The target is Sjogrens syndrome scleroderma autoantigen 1 from a Nitrososphaerales archaeon.

Target sequence, possibly a single domain: MAEVKKDKMGDAAKLIRKGAILLKEVCPKCGGLQVRYKNRSLCVNCDDLSDLVSIERVSLEGGVPASLGDIALDKIQRLSDALSKEEDVEKQASIARLILIYMEIIEKMKKA

Starting antibody Fv, numbered sequentially along each chain: VH: EVQLVESGGGLVQPGGSLRLSCAASGFFVYFSSMHWVRQAPGKGLEWVASIKPALDRTYYADSVKGRFTISADTSKNTAYLQMNSLRAEDTAVYYCARMSYNMRSTYWGQGTLVTVSS VL: DIQMTQSPSSLSASVGDRVTITCRASQSISSYLAWYQQKPGKAPKLLIYSASSLASGVPSRFSGSRSGTDFTLTISSLQPEDFATYYCQQYLGYPYTFGQGTKVEIK

All structures and outcomes here are computed from models of the interface, not measured.

## Mutant 1: VH 30

VH p.Tyr30Arg leaves predicted affinity about the same. In CDR-H1, the tyrosine only grazes target Lys110, and the arginine makes similarly faint contact with target Met103. Elsewhere, VH Phe31 gains contact with target Leu73 while VL Tyr32 loses target Pro65. Position 30 appears peripheral, and the starting Fv remains the working design.

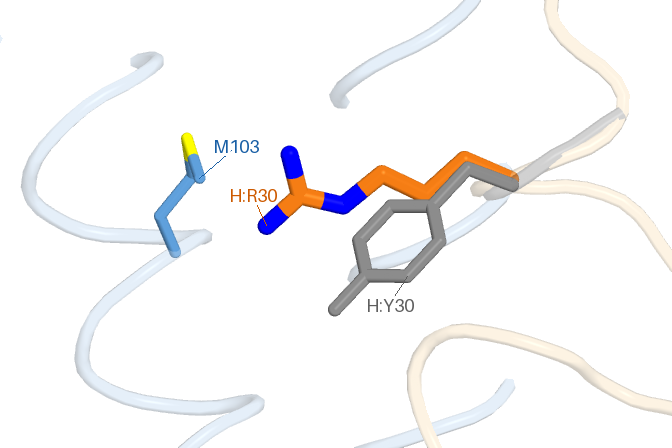
VH p.Tyr30Arg near target Met103, with the old side chain in gray overlaid on the new pose, the new one in orange and the target residue in blue. In every panel, a dashed line is a polar contact in that particular model; the discussion ignores those that don't recur across predictions.

## Mutant 2: VH 31 and 105

VH p.Phe31Tyr + p.Ser105Trp is a better predicted binder and becomes the working design. VH Tyr31 keeps the phenylalanine's packing against target Ile76 and Gln77 and its backbone hydrogen bond to Gln77, while also reaching target Met103 and Ile106. In CDR-H3, VH Trp105 lies against target Arg78, where serine had no consistent contact. Aromatic rings suit both a hydrophobic patch and arginine's flat, charged group, so either substitution could be responsible.

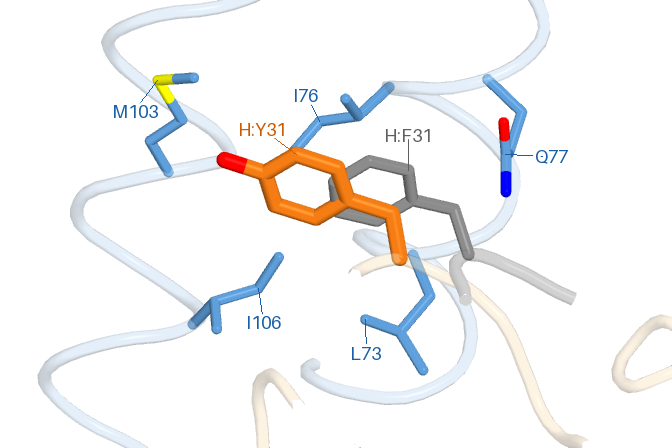
VH p.Phe31Tyr among target Leu73, Ile76, Gln77, Met103 and Ile106.

## Mutant 3: VH 30 and 56

With VH p.Tyr30Leu + p.Asp56Glu, predicted affinity increases, and both substitutions are carried forward. VH Leu30 gives up the tyrosine's marginal contact with target Lys110. In CDR-H2, VH Asp56 had no stable partner, but Glu56 packs against that lysine and forms a salt bridge with it. One extra methylene plausibly brings the carboxylate within reach, although neither substitution is tested alone.

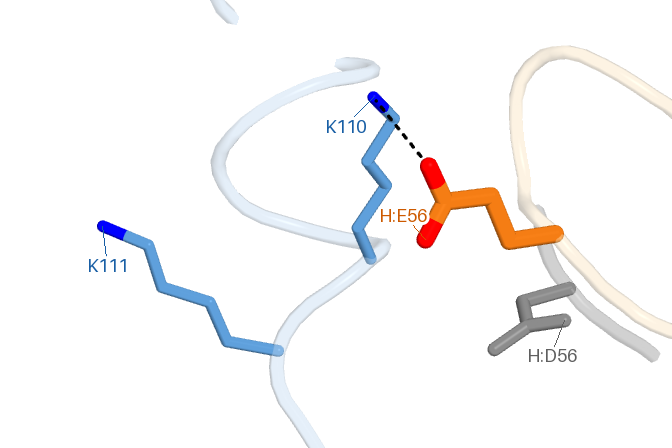
VH p.Asp56Glu beside target Lys110 and Lys111.

## Mutant 4: VL 92

VL p.Leu92Arg has no clear effect on predicted affinity and is not kept. This CDR-L3 residue trades packing against target Gly63 and Val64 for target Pro65, which VL Tyr32 now contacts too. The contacts seem to move along the target loop without net benefit.

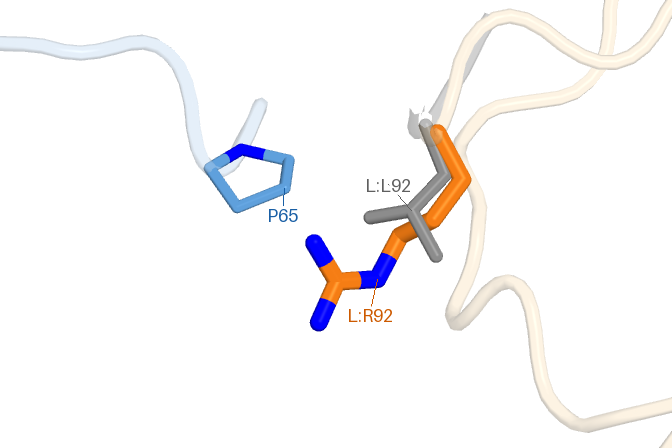
VL p.Leu92Arg near target Pro65, with the old binder overlaid on the new pose.

## Mutant 5: VH 31

VH p.Tyr31Gly is a far poorer predicted binder, so the working design stands. The tyrosine rests on target Leu73, Ile76, Gln77, Met103 and Ile106, whereas the glycine mutant cannot be placed reliably on the target. Removing the ring probably uncovers this largely hydrophobic patch, and glycine's flexibility may also loosen the backbone that bonds to target Gln77.

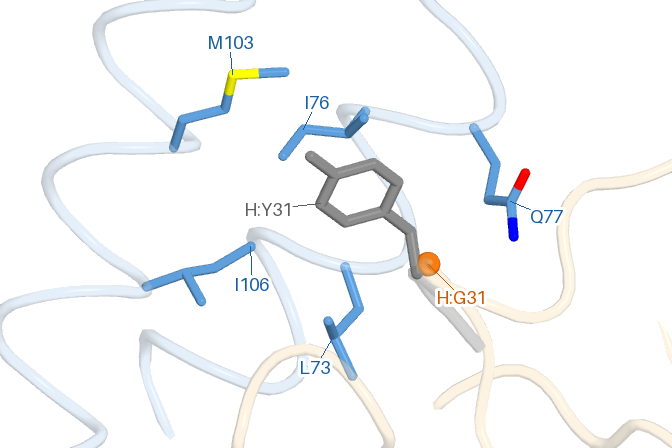
VH p.Tyr31Gly overlaid on the earlier pose, with target Leu73, Ile76, Gln77, Met103 and Ile106.

## Mutant 6: VH 101 and VL 32

Predicted affinity decreases with VH p.Tyr101Met + VL p.Tyr32Ser, and the pair is dropped. In CDR-H3, VH Tyr101 covers target Ala66, Asp70, Ile71 and Asp74. Methionine packs only against target Asp70 and Ile71, though it adds a backbone hydrogen bond to Asp74. In CDR-L1, VL Ser32 loses the tyrosine's light contact with target Gly63 through Ala66. The loss of either ring could contribute.

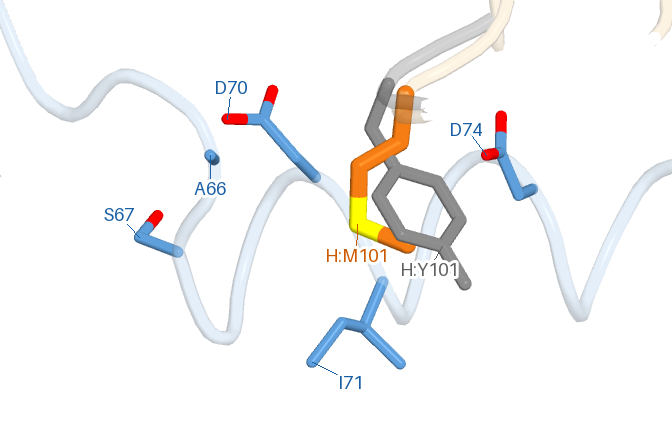
VH p.Tyr101Met near target Ala66, Asp70, Ile71 and Asp74, with the old binder overlaid on the new pose.

## Mutant 7: VH 56 and 100

VH p.Glu56Trp + p.Ser100His sharply decreases predicted affinity and is discarded. VH Trp56 still lies against target Lys110 but cannot form the salt bridge. VH His100 packs against and hydrogen-bonds to target Asp74, which serine only brushed, and the binder shifts position. The lost charge pair, the added bulk or both may outweigh the new bond.

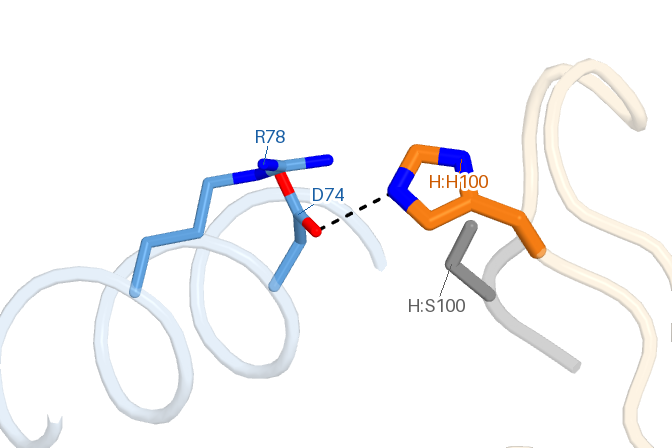
VH p.Ser100His beside target Asp74 and Arg78.

## Mutant 8: VH 32 and 101

VH p.Ser32Gly + p.Tyr101Ile gives a poorer predicted binder, and neither substitution is kept. VH Gly32 loses serine's hydrogen bond to target Gln77 and only skims that residue and target Leu73. VH Ile101 retains all the tyrosine's packing partners and adds a backbone hydrogen bond to target Asp74. CDR-H1 may be less well held, or a branched side chain may fit less closely than a flat ring.

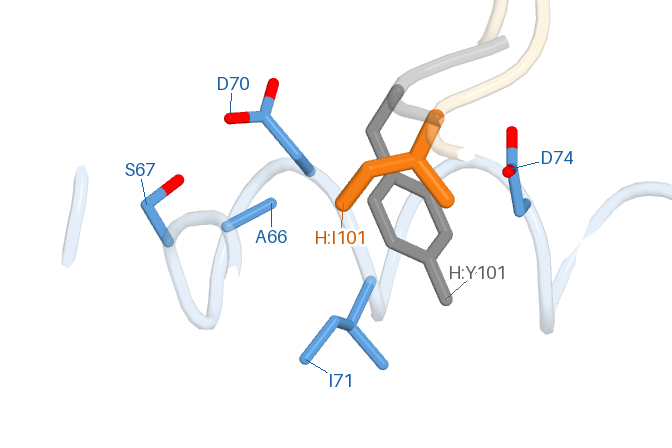
VH p.Tyr101Ile among target Ala66, Ser67, Asp70, Ile71 and Asp74.

## Mutant 9: VH 101 and VL 32

For VH p.Tyr101Phe + VL p.Tyr32Asp, predicted affinity decreases, leaving the working design unchanged. VH Phe101 keeps the same packing partners, and VL Asp32 loses only glancing contact with the target loop, so the contacts explain little. The missing hydroxyl may matter, or the new negative charge may be unfavorable near this acidic part of the target.

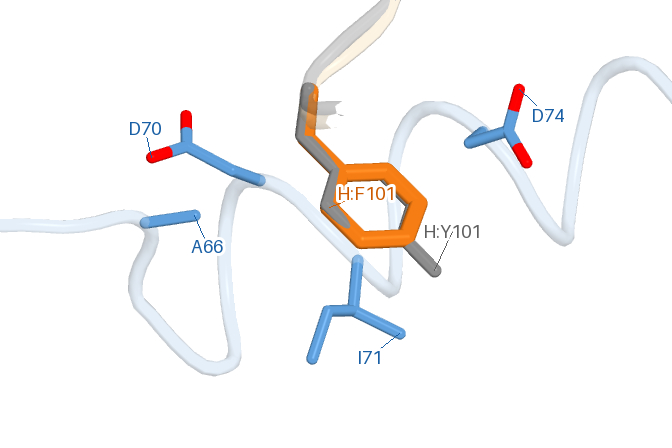
VH p.Tyr101Phe near target Ala66, Asp70, Ile71 and Asp74, with the old binder overlaid on the new pose.

## Mutant 10: VH 31 and 105

VH p.Tyr31Phe + p.Trp105Ser, which restores the starting residues, is a poorer predicted binder. VH Phe31 holds on to target Leu73, Ile76 and Gln77 but loses Met103 and Ile106, while VH Ser105 no longer reaches target Arg78. This agrees with mutant 2, again without separating the positions. The working design keeps VH Tyr31 and Trp105.

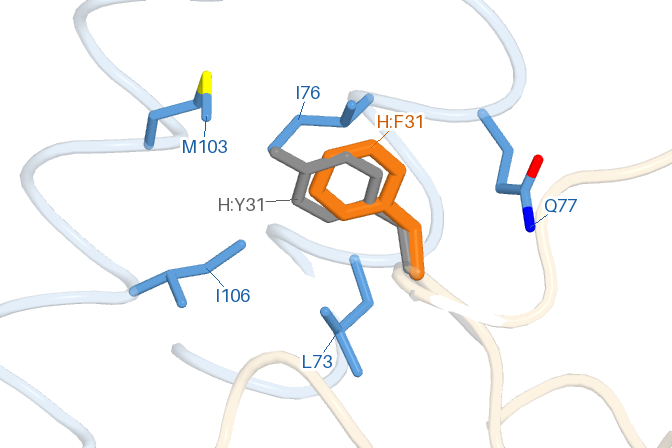
VH p.Tyr31Phe among target Leu73, Ile76, Gln77, Met103 and Ile106.

## Mutant 11: VH 98

VH p.Arg98Tyr increases predicted affinity and enters the working design. At the base of CDR-H3, the arginine made only slight contact with target Asp74 and Gln77. The tyrosine hydrogen-bonds to target Arg78, and removing a positive charge near that residue may also relieve repulsion. The gain comes despite the loss of the hydrogen bond between VH Ser32 and target Gln77, which suggests that bond is dispensable here.

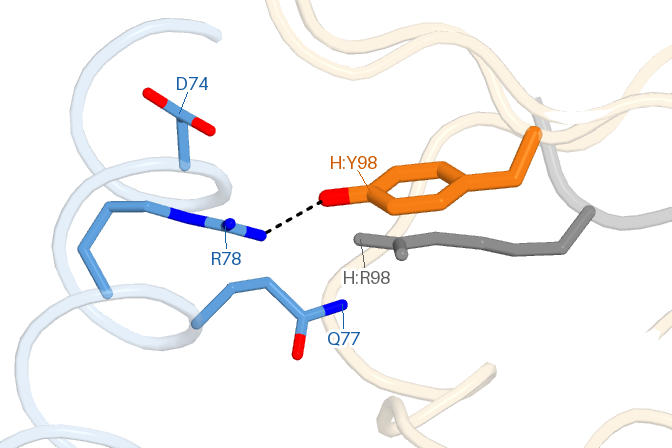
VH p.Arg98Tyr beside target Asp74, Gln77 and Arg78.

## Mutant 12: VH 31 and 54

With VH p.Tyr31Gly + p.Ala54Val, predicted affinity decreases steeply, and the mutant is set aside. Beforehand, VH Tyr31 covers the hydrophobic patch and VH Ala54 lightly touches target Leu73, Ile106 and Lys110. Afterward, no dependable binding orientation emerges. Glycine alone had a similar effect in mutant 5, so it probably suffices to explain this result, and the valine's contribution is unknown.

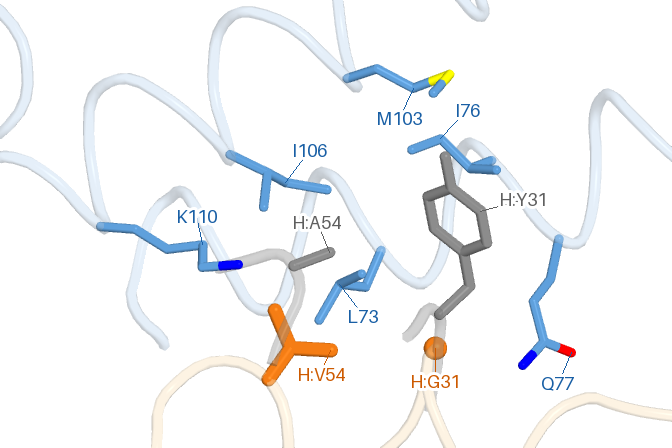
VH p.Tyr31Gly + p.Ala54Val with target Leu73, Ile76, Gln77, Met103, Ile106 and Lys110.

## Mutant 13: VH 100 and 105

VH p.Ser100Trp + p.Trp105Glu is a poorer predicted binder and is not adopted. VH Trp100 packs against target Arg78, whereas serine only grazed target Asp74. VH Glu105 finds no lasting contact, although its charge could complement that arginine. The binder moves, and VH Lys52 loses its packing against target Leu73. A tryptophan reaching the same partner from another position apparently does not compensate.

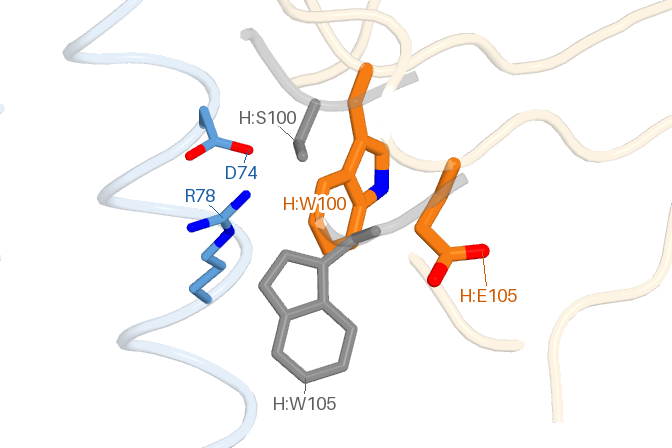
VH p.Ser100Trp + p.Trp105Glu beside target Asp74 and Arg78.

## Mutant 14: VL 92

VL p.Leu92Arg, now made in the design carrying VH Tyr98, leaves predicted affinity essentially unchanged. Leucine's faint contacts with target Val64 and Pro65 give way to arginine packing against target Gly63. Its partner differs from that in mutant 4, suggesting a loosely defined contact. VL Leu92 stays.

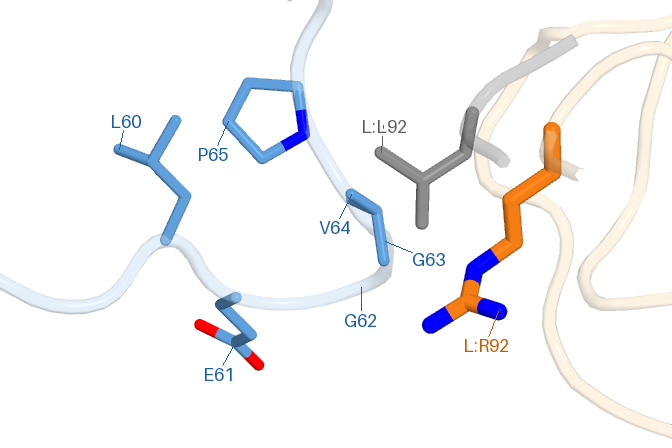
VL p.Leu92Arg along target Leu60 through Pro65.

## Mutant 15: VL 28

VL p.Ser28Ala is neither a better nor a poorer predicted binder, and it is not retained. The CDR-L1 alanine rests against target Glu61, which serine scarcely reached. Such a small contact with a charged loop residue probably buries too little surface to matter.

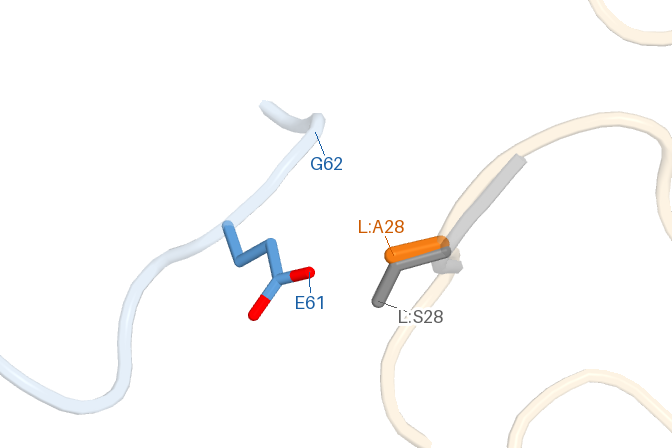
VL p.Ser28Ala near target Glu61 and Gly62, with the old binder overlaid on the new pose.

## Mutant 16: VL 93

Predicted affinity holds about level with VL p.Gly93Trp. Neither residue makes a consistent target contact from this CDR-L3 position, although the binder's placement changes. The large ring seems to have no surface to settle on, and the working design keeps glycine.

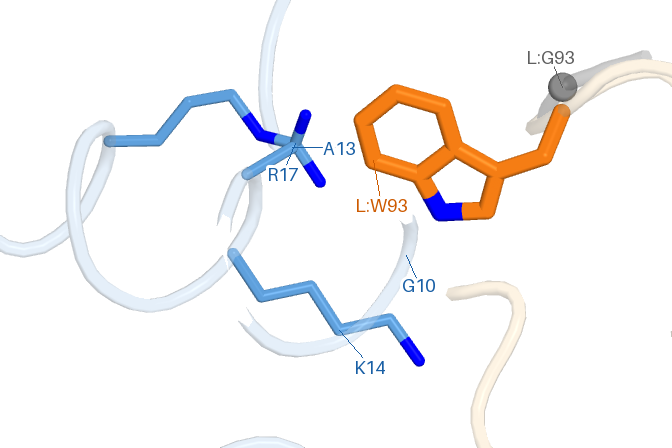
VL p.Gly93Trp with target Gly10, Ala13, Lys14 and Arg17, the old binder overlaid on the new pose.

## Mutant 17: VH 33 and VL 92

VH p.Ser33Ala + VL p.Leu92Arg makes little difference to predicted affinity and is not carried forward. VH position 33 has no stable target partner with either side chain. VL Arg92 skims target Leu60 and Val64, much as leucine skims Val64 and Pro65. Both positions appear to contribute little.

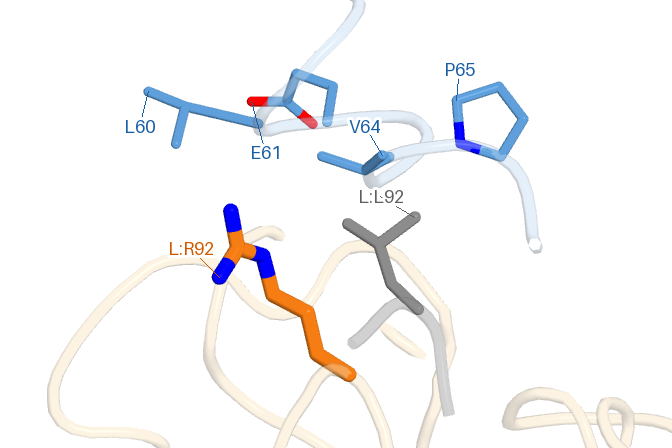
VL p.Leu92Arg near target Leu60, Glu61, Val64 and Pro65.

## Mutant 18: VH 31 and VL 92

VH p.Tyr31Trp + VL p.Leu92Asn is a comparable predicted binder, so the working design stands. VH Trp31 loses target Leu73 but keeps Ile76, Gln77, Met103 and Ile106, along with the backbone hydrogen bond. VL Asn92, like leucine, only brushes the target loop, here at Gly62 through Val64. Another large aromatic seems tolerated at VH 31, at least in this pairing.

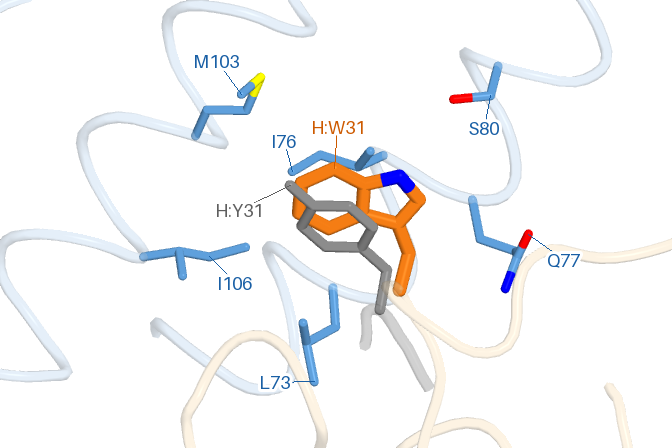
VH p.Tyr31Trp among target Leu73, Ile76, Gln77, Ser80, Met103 and Ile106.

## Final design

The best design is mutant 11, which differs from the start by VH p.Tyr30Leu + p.Phe31Tyr + p.Asp56Glu + p.Arg98Tyr + p.Ser105Trp. It is a far better predicted binder than the starting Fv, and its interface is modelled with moderate confidence.

Final sequence: VH: EVQLVESGGGLVQPGGSLRLSCAASGFFVLYSSMHWVRQAPGKGLEWVASIKPALERTYYADSVKGRFTISADTSKNTAYLQMNSLRAEDTAVYYCAYMSYNMRWTYWGQGTLVTVSS VL: DIQMTQSPSSLSASVGDRVTITCRASQSISSYLAWYQQKPGKAPKLLIYSASSLASGVPSRFSGSRSGTDFTLTISSLQPEDFATYYCQQYLGYPYTFGQGTKVEIK

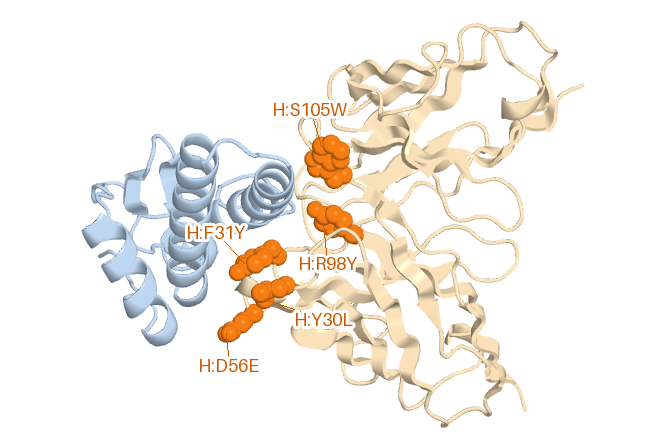
The final complex, with the target in pale blue, the binder in pale orange and the substituted side chains as orange spheres.

## What the predictions favor

The predictions favor an interface carried by VH against the target's helices. The clearest preference is a large aromatic at VH 31, tyrosine or possibly tryptophan, spanning target Ile76, Gln77, Met103 and Ile106. Around it, VH Phe28 meets target Gln77 and Ser80, VH Leu55 covers target Gly69, Leu73 and Ile106, VH Lys52 pairs with target Asp70, and VH Arg57 bonds to the backbone of target Met109. These supporting positions are untested.

Target Arg78 favors tyrosine over arginine at VH 98. Paired substitutions also support tryptophan at VH 105 against that same target residue, glutamate at VH 56 for target Lys110, and tyrosine at VH 101 over target Ala66, Asp70, Ile71 and Asp74.

The predictions argue most directly against glycine at VH 31. They also disfavor combinations that replace VH Tyr101, or that enlarge VH 100 while giving up VH Glu56 or Trp105. Changes at VL 28, 92 and 93 offer no predicted gain, while VL Tyr32 is safer retained, since both mutants replacing it are poorer predicted binders.